The starting design was a 126-residue nanobody modelled against the flagellar assembly factor FliW from Helicobacter. All structures and binding outcomes here are computed predictions, with no experimental measurements behind them.

Target sequence: MKGEKFIVKSHILGFEDVSEVELAEIDDGALAFLSMVGRDAELLLINPYKVREYSFEVPAGIQALLDMKADSKVKVFCVFVREKQTEIRINFLAPIILNYDNHTLAQVILTAKDYPNFGVAESIKDYIKE

Starting nanobody: EVQLVESGGGVVQPGGSLRLSCAASGFKISDSDMYWYRQAAGIERELIASIKFDGSIYYVDSVKGRFTISRDNSENTMYLQMNSLRAEDTGLYYCAREPSFRLKSPGVVSSGIMYWGQGTLVTVSS

The predicted pose of the binder on its target:
Amino acid sequence: MKGEKFIVKSHILGFEDVSEVELAEIDDGALAFLSMVGRDAELLLINPYKVREYSFEVPAGIQALLDMKADSKVKVFCVFVREKQTEIRINFLAPIILNYDNHTLAQVILTAKDYPNFGVAESIKDYIKE
Amino acid sequence: EVQLVESGGGVVQPGGSLRLSCAASGFKISDSDMYWYRQAAGIERELIASIKFDGSIYYVDSVKGRFTISRDNSENTMYLQMNSLRAEDTGLYYCAREPSFRLKSPGVVSSGIMYWGQGTLVTVSS
Repeated sequence: MKGEKFIVKSHILGFEDVSEVELAEIDDGALAFLSMVGRDAELLLINPYKVREYSFEVPAGIQALLDMKADSKVKVFCVFVREKQTEIRINFLAPIILNYDNHTLAQVILTAKDYPNFGVAESIKDYIKE
Repeated sequence: EVQLVESGGGVVQPGGSLRLSCAASGFKISDSDMYWYRQAAGIERELIASIKFDGSIYYVDSVKGRFTISRDNSENTMYLQMNSLRAEDTGLYYCAREPSFRLKSPGVVSSGIMYWGQGTLVTVSS
């Protein structure tokens, strides 16, 4: 799957040696694949705003690294893993921000003290109606 | 809720010293760009010192060598040590936090609010 290339400005957890990634959005931006350039590895991403109420303040350092402005075209994803065929765990404490104006990307590490309703491995079932 | 509370102002003779404090709550000063401003009578507020998230420090020329900005991240407090005070340093001193962006909706960057303290009065008189 061909993706759009982004420059990593703040390390992606577990991939600190990766400076370039390719992002391929699917399902009208609800999901994405993030491919690590130069590595045989891919992360699965989910748009957190389609899952739950989600809001966070961008640290000043991340704003600077991404050159964010009020009119920047940004998107946010969270990493998820599939533990079983139906078991999906989402890390809401480490959102990935993409700035589409300059094709830069950063992962933000949020603390549970500041965001007590966010978890590192939340089940998607907590947010799906049956 | 974001709050900034200044303290440490008072009356001092020329050549004296004061230490101002800015206690912050509702955010981490270590993640923010923080500023000291002052306002003398009949003059607009002027920036006098800043400390950025990365530790970079700025002083306006009129206070260089006399004022020292610092912060204690564990106490979430910013300080302004003012030495060799002059009559022209008299004014109301404010700490401020530059607005941070908030991401609360798909594709929407929301500007935060510039936050100011209430100010603390410094009077330098002979």

Residues are numbered sequentially along each chain, without an antibody scheme. CDR3 made most of the interface: its F101 and L103 formed backbone hydrogen bonds with target V58 and F56, while L103 and V109 rested on largely hydrophobic surface. Binder R97 formed a salt bridge with target E57. Alongside, D31 of CDR1 and F53 of CDR2 met the start of the target helix at A60.

## Trial 1: F101L

F101L in CDR3 left predicted binding about the same, so the start remained the incumbent. Leucine kept the backbone bond to target V58 and still lay against Q63, M68, K69 and A70. A hydrogen bond to Q63 disappeared, while binder S100 gained one to target E57 and binder L103 reached M68. The aromatic ring seemed dispensable.

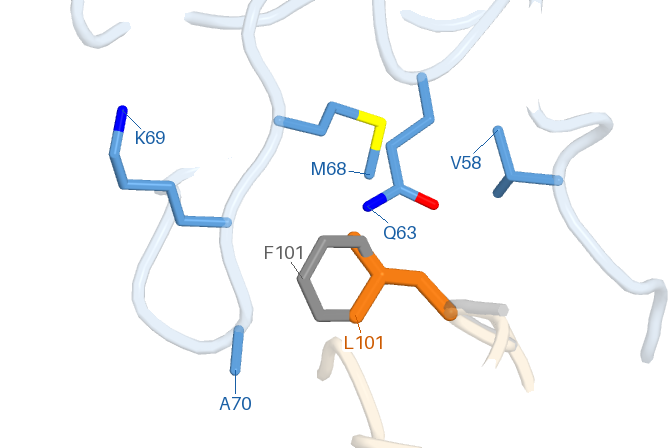
F101L beside target V58, Q63, M68, K69 and A70, with the old side chain gray, the new one orange and target residues blue. Here and below, any dashes link polar atoms that lie close in one sampled model; the description keeps to bonds found in a majority of the models.

## Trial 2: L103Y

L103Y in CDR3 was predicted to bind far more weakly than the incumbent. Leucine had nestled against target F56, V58, V76 and I97, and the variant could not be placed reliably. This hydrophobic pocket probably had trouble accepting a larger, rigid ring with a polar hydroxyl.

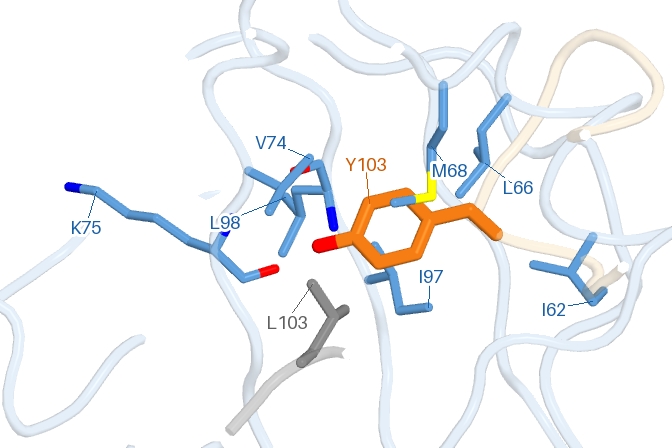
L103Y laid onto the earlier design's pose, near target I62, L66, M68, V74 and I97.

## Trial 3: F101W

With F101W, the modelled interaction got weaker, and the edit was dropped. No dependable pose showed what became of the contacts with target V58, Q63 and M68 through A70. Since both phenylalanine and leucine fitted, tryptophan may simply have been too bulky.

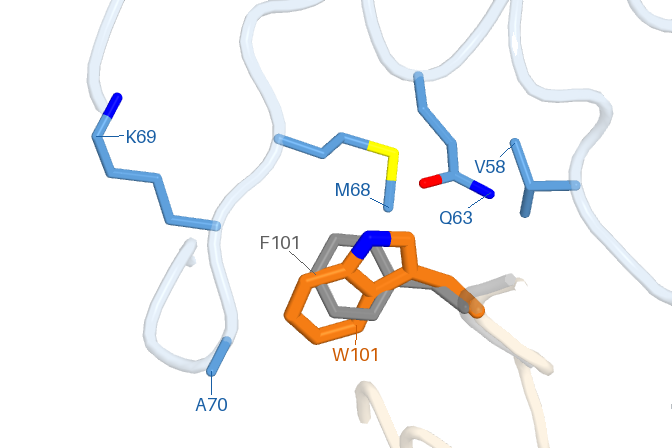
F101W with target V58, Q63, M68, K69 and A70.

## Trial 4: K28T

K28T in CDR1 brought a large predicted gain and became the incumbent. Lysine had only grazed target T111 and D114, whereas threonine hydrogen-bonded to D114. A short hydroxyl-bearing side chain can make such a bond with little loss of freedom, which may explain its advantage over the long, flexible lysine.

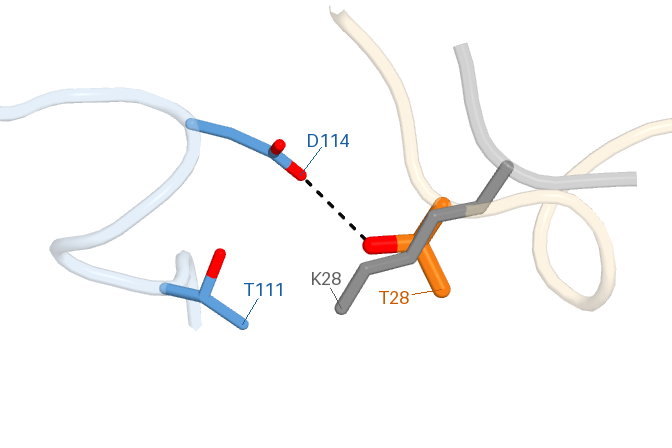
K28T with target T111 and D114.

## Trial 5: S100D

S100D in CDR3 scored far below the new incumbent. Serine had rested against target E57, and the variant's position was uncertain. Repulsion is a plausible cause, since aspartate would put a negative charge next to that glutamate.

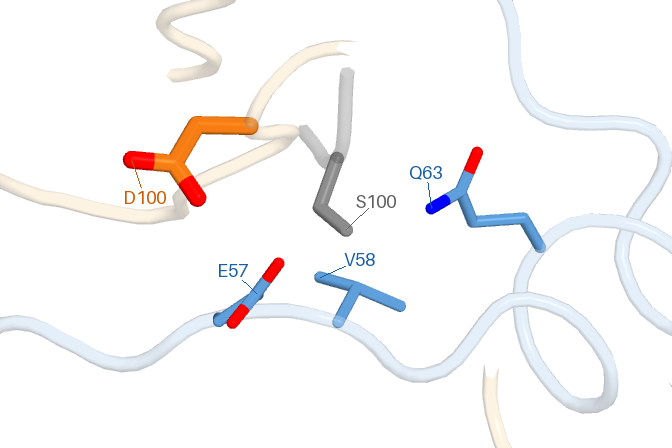
S100D with target E57, V58 and Q63.

## Trial 6: F53D/S105G

F53D/S105G, spanning CDR2 and CDR3, was expected to reduce affinity sharply and was discarded. Binder F53 had covered target A60, G61 and A64, while S105 had only brushed target Y49. No reliable pose emerged. Aspartate would be a poor match for that nonpolar helix face, and glycine could loosen CDR3, but their effects were not separated.

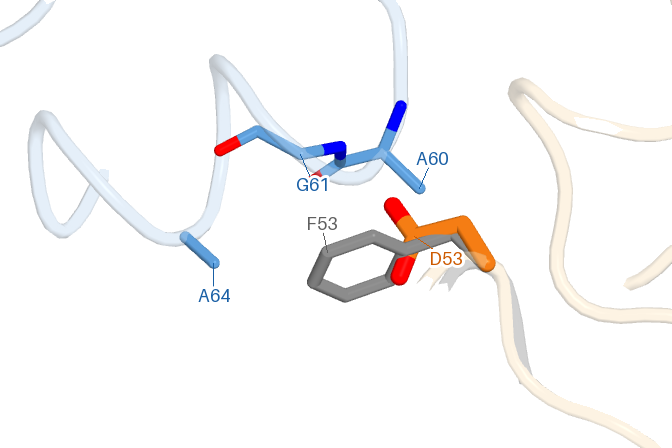
F53D overlaid on the earlier design's pose, with target A60, G61 and A64.

## Trial 7: K104N

K104N in CDR3 scored level with the incumbent and was not kept. Lysine's packing against target S55 gave way to a hydrogen bond, and binder R102 picked up contact with target E57. The positive charge at position 104 apparently mattered little, and an added hydrogen bond did not guarantee a gain.

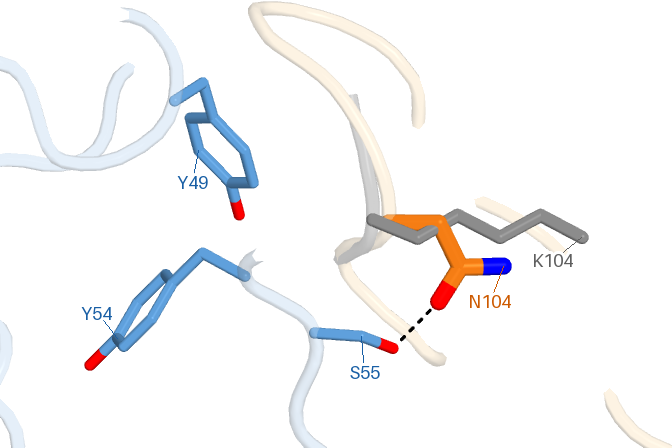
K104N with target Y49, Y54 and S55.

## Trial 8: D31E/F53Y

D31E/F53Y produced a predicted loss, leaving the incumbent in place. In CDR1, glutamate preserved the contact with target P59 and the backbone bond to A60. In CDR2, tyrosine still covered target A60 and G61 but no longer A64. Reduced helix coverage may have contributed, although neither edit was tested alone.

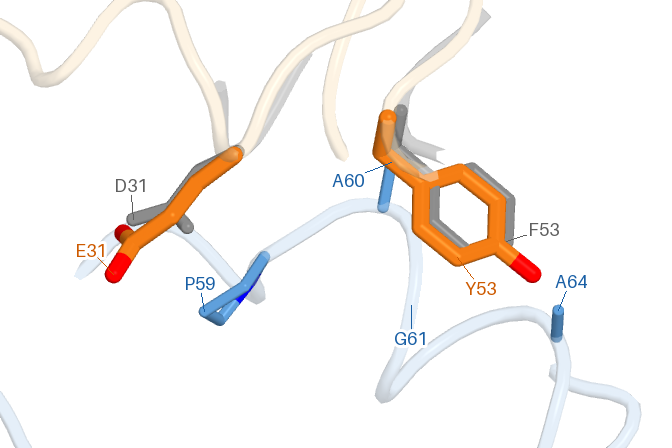
D31E/F53Y with target P59, A60, G61 and A64.

## Trial 9: L103W

L103W made the modelled interaction much weaker and was rejected. As with tyrosine, no trustworthy pose replaced leucine's fit against target F56, V58, V76 and I97. Tryptophan is largely hydrophobic, so the two results together suggested that size and shape limited what this pocket would take.

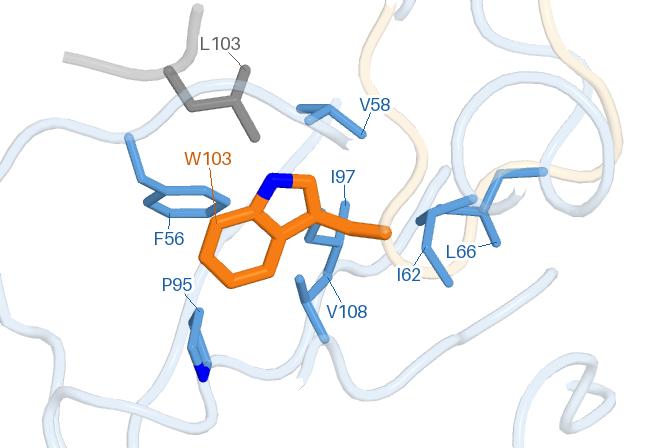
L103W laid onto the earlier design's pose, near target F56, V58, I62, L66 and I97.

## Trial 10: S100P

S100P was predicted to bind more tightly and joined K28T in the incumbent. Proline lay against target E57 just as serine had, so the contacts did not explain the gain. It may have steadied CDR3, or the site may have preferred a less polar side chain.

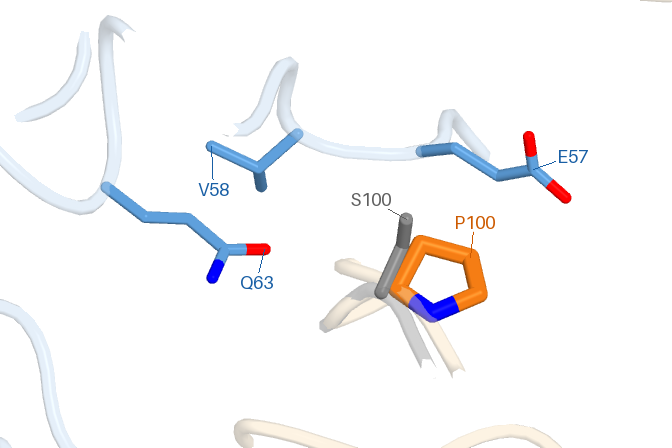
S100P with target E57, V58 and Q63.

## Trial 11: T28R/R97K

A large predicted loss followed T28R/R97K, and neither edit was retained. Binder T28 only skimmed target D114 in the incumbent's model, and arginine brought a positive charge close to target K113. In CDR3, K97 kept the salt bridge to target E57, but binder R102 lost the one it had by then formed with that residue. Repulsion, a disturbed arrangement around E57, or both could have been responsible.

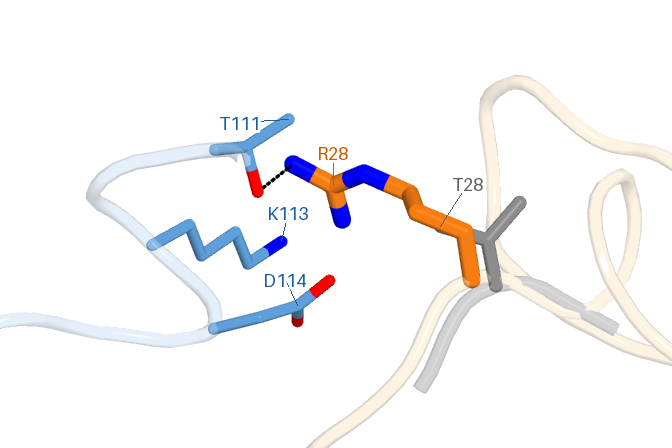
T28R with target T111, K113 and D114.

## Trial 12: T28Y

T28Y scored below the incumbent. Tyrosine made only glancing contact with target T111 and D114, and threonine's contact had also been light, so the models offered little explanation. Threonine's ability to hydrogen-bond to D114, seen earlier, may have been the difference.

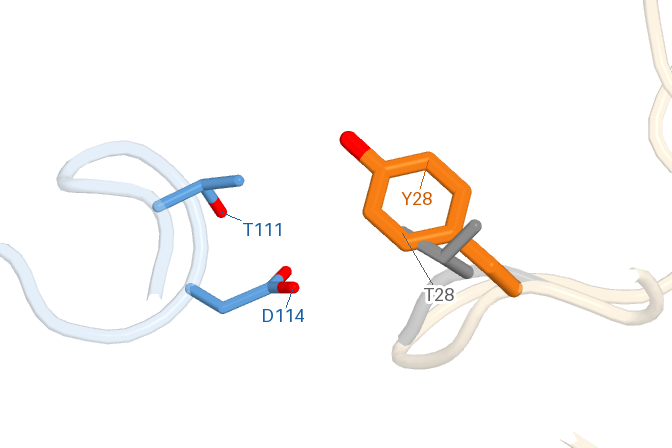
T28Y with target T111 and D114.

## Trial 13: R102V

R102V in CDR3 was expected to enhance affinity and was carried forward. Arginine had hydrogen-bonded to target S55, leaned on F56 and E57, and formed a salt bridge with E57. Valine scarcely reached any of them, so the contacts did not account for the gain. Perhaps its branched side chain favored an extended backbone between binder residues 101 and 103, both paired with the target's main chain.

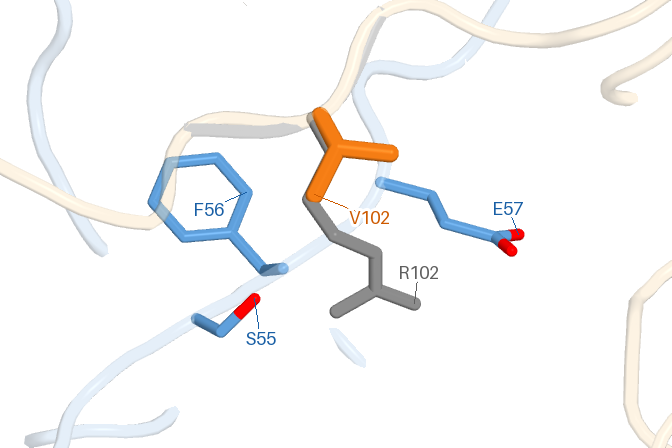
R102V with target S55, F56 and E57.

## Trial 14: D31S/G107L

The D31S/G107L variant was predicted to bind more weakly, and the incumbent stood. Serine kept the backbone bond to target A60 but gave up packing against P59. In CDR3, leucine met target Y49, V74 and K75, where glycine had hardly touched V74. Losing the P59 contact or glycine's backbone freedom might have outweighed the added packing.

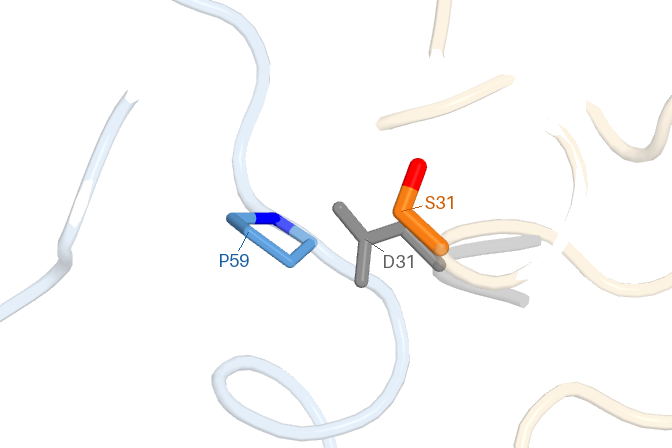
D31S with target P59.

## Trial 15: F53M

F53M scored far below the incumbent and was set aside. Phenylalanine had lain across target A60, G61 and A64, and the methionine variant had no well-defined placement. Hydrophobicity alone seemed insufficient: those small helix residues probably offered a shallow surface better matched by a flat ring.

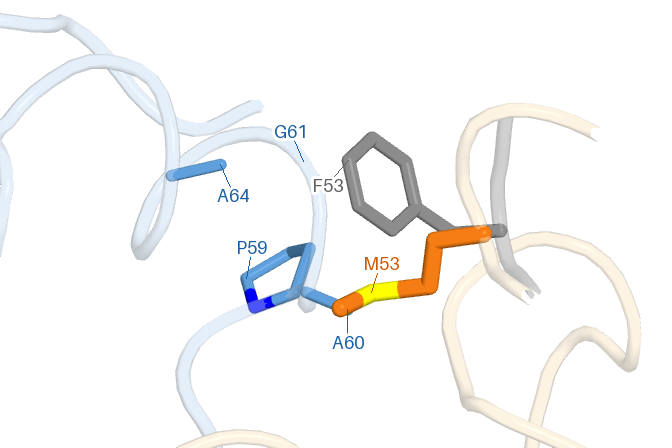
F53M overlaid on the earlier design's pose, with target P59, A60, G61 and A64.

## Trial 16: P100L/F101L

The modelled interaction got stronger with P100L/F101L, and both edits entered the incumbent. L100 kept the contact with target E57 and extended to A60. L101 preserved the backbone bond to target V58 and most of the packing, losing A70. F101L alone had been neutral, which pointed toward L100, but that comparison came from a different background and could not settle the credit.

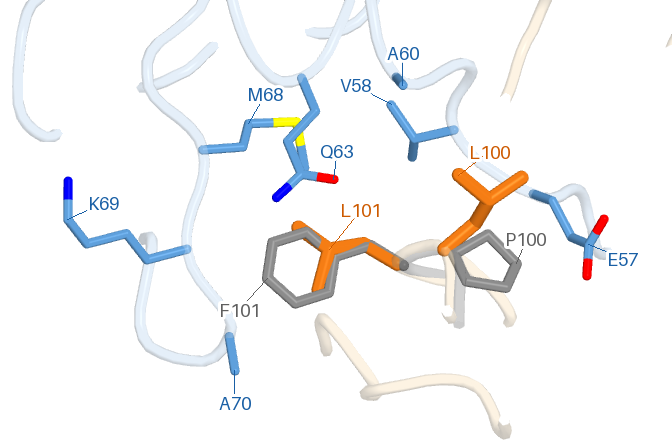
P100L/F101L with target E57, V58, A60, Q63, M68, K69 and A70.

## Trial 17: R97K/K104L

R97K/K104L was expected to reduce affinity greatly and was not adopted. K97 again held the salt bridge to target E57, but L104 only brushed target Y49, Y54 and S55, where lysine had packed against S55. Binder L103 and V109 also lost contact with target V76 and V74, respectively, suggesting a shift in CDR3. Both variants containing R97K fared badly, though that edit was never isolated.

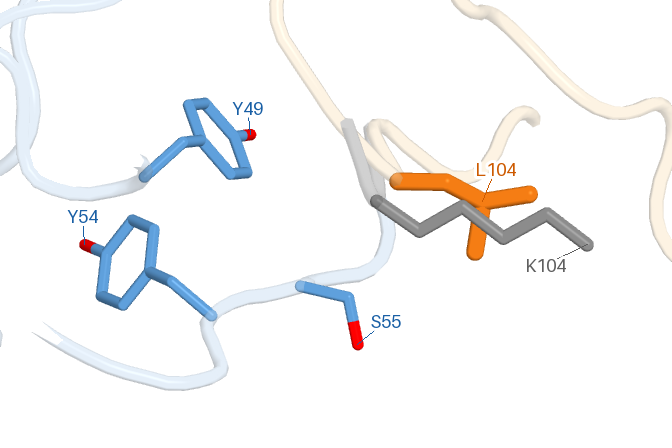
K104L with target Y49, Y54 and S55.

## The resulting design

The best design overall carried K28T/S100L/F101L/R102V and was predicted to bind far more tightly than the start, with a confidently modelled interface.

Final nanobody: EVQLVESGGGVVQPGGSLRLSCAASGFTISDSDMYWYRQAAGIERELIASIKFDGSIYYVDSVKGRFTISRDNSENTMYLQMNSLRAEDTGLYYCAREPLLVLKSPGVVSSGIMYWGQGTLVTVSS

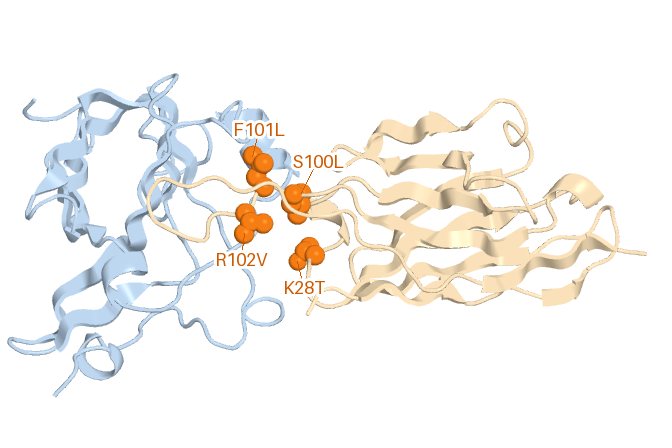
The whole final complex, with the target pale blue, the binder pale orange and side chains that differ from the start as orange spheres.

The predictions favor a binder whose CDR3 pairs its backbone with target F56 and V58 and presents moderately sized hydrophobic side chains. That means leucine at binder position 103, leucine or phenylalanine at 101, a nonpolar residue such as leucine or proline at 100, and valine over arginine at 102. Binder P106 and V109 add packing, though neither was varied.

Around that core, the models prefer phenylalanine at 53 against the target helix and threonine at 28, which hydrogen-bonded to target D114 in the final complex. Lysine or asparagine serves at 104. Keeping binder D31 and R97 is prudent, although the evidence comes only from paired edits. The choices to avoid are large aromatics at 103, tryptophan at 101, aspartate at 100 beside target E57, loss of the ring at 53, and long basic or bulky side chains at 28.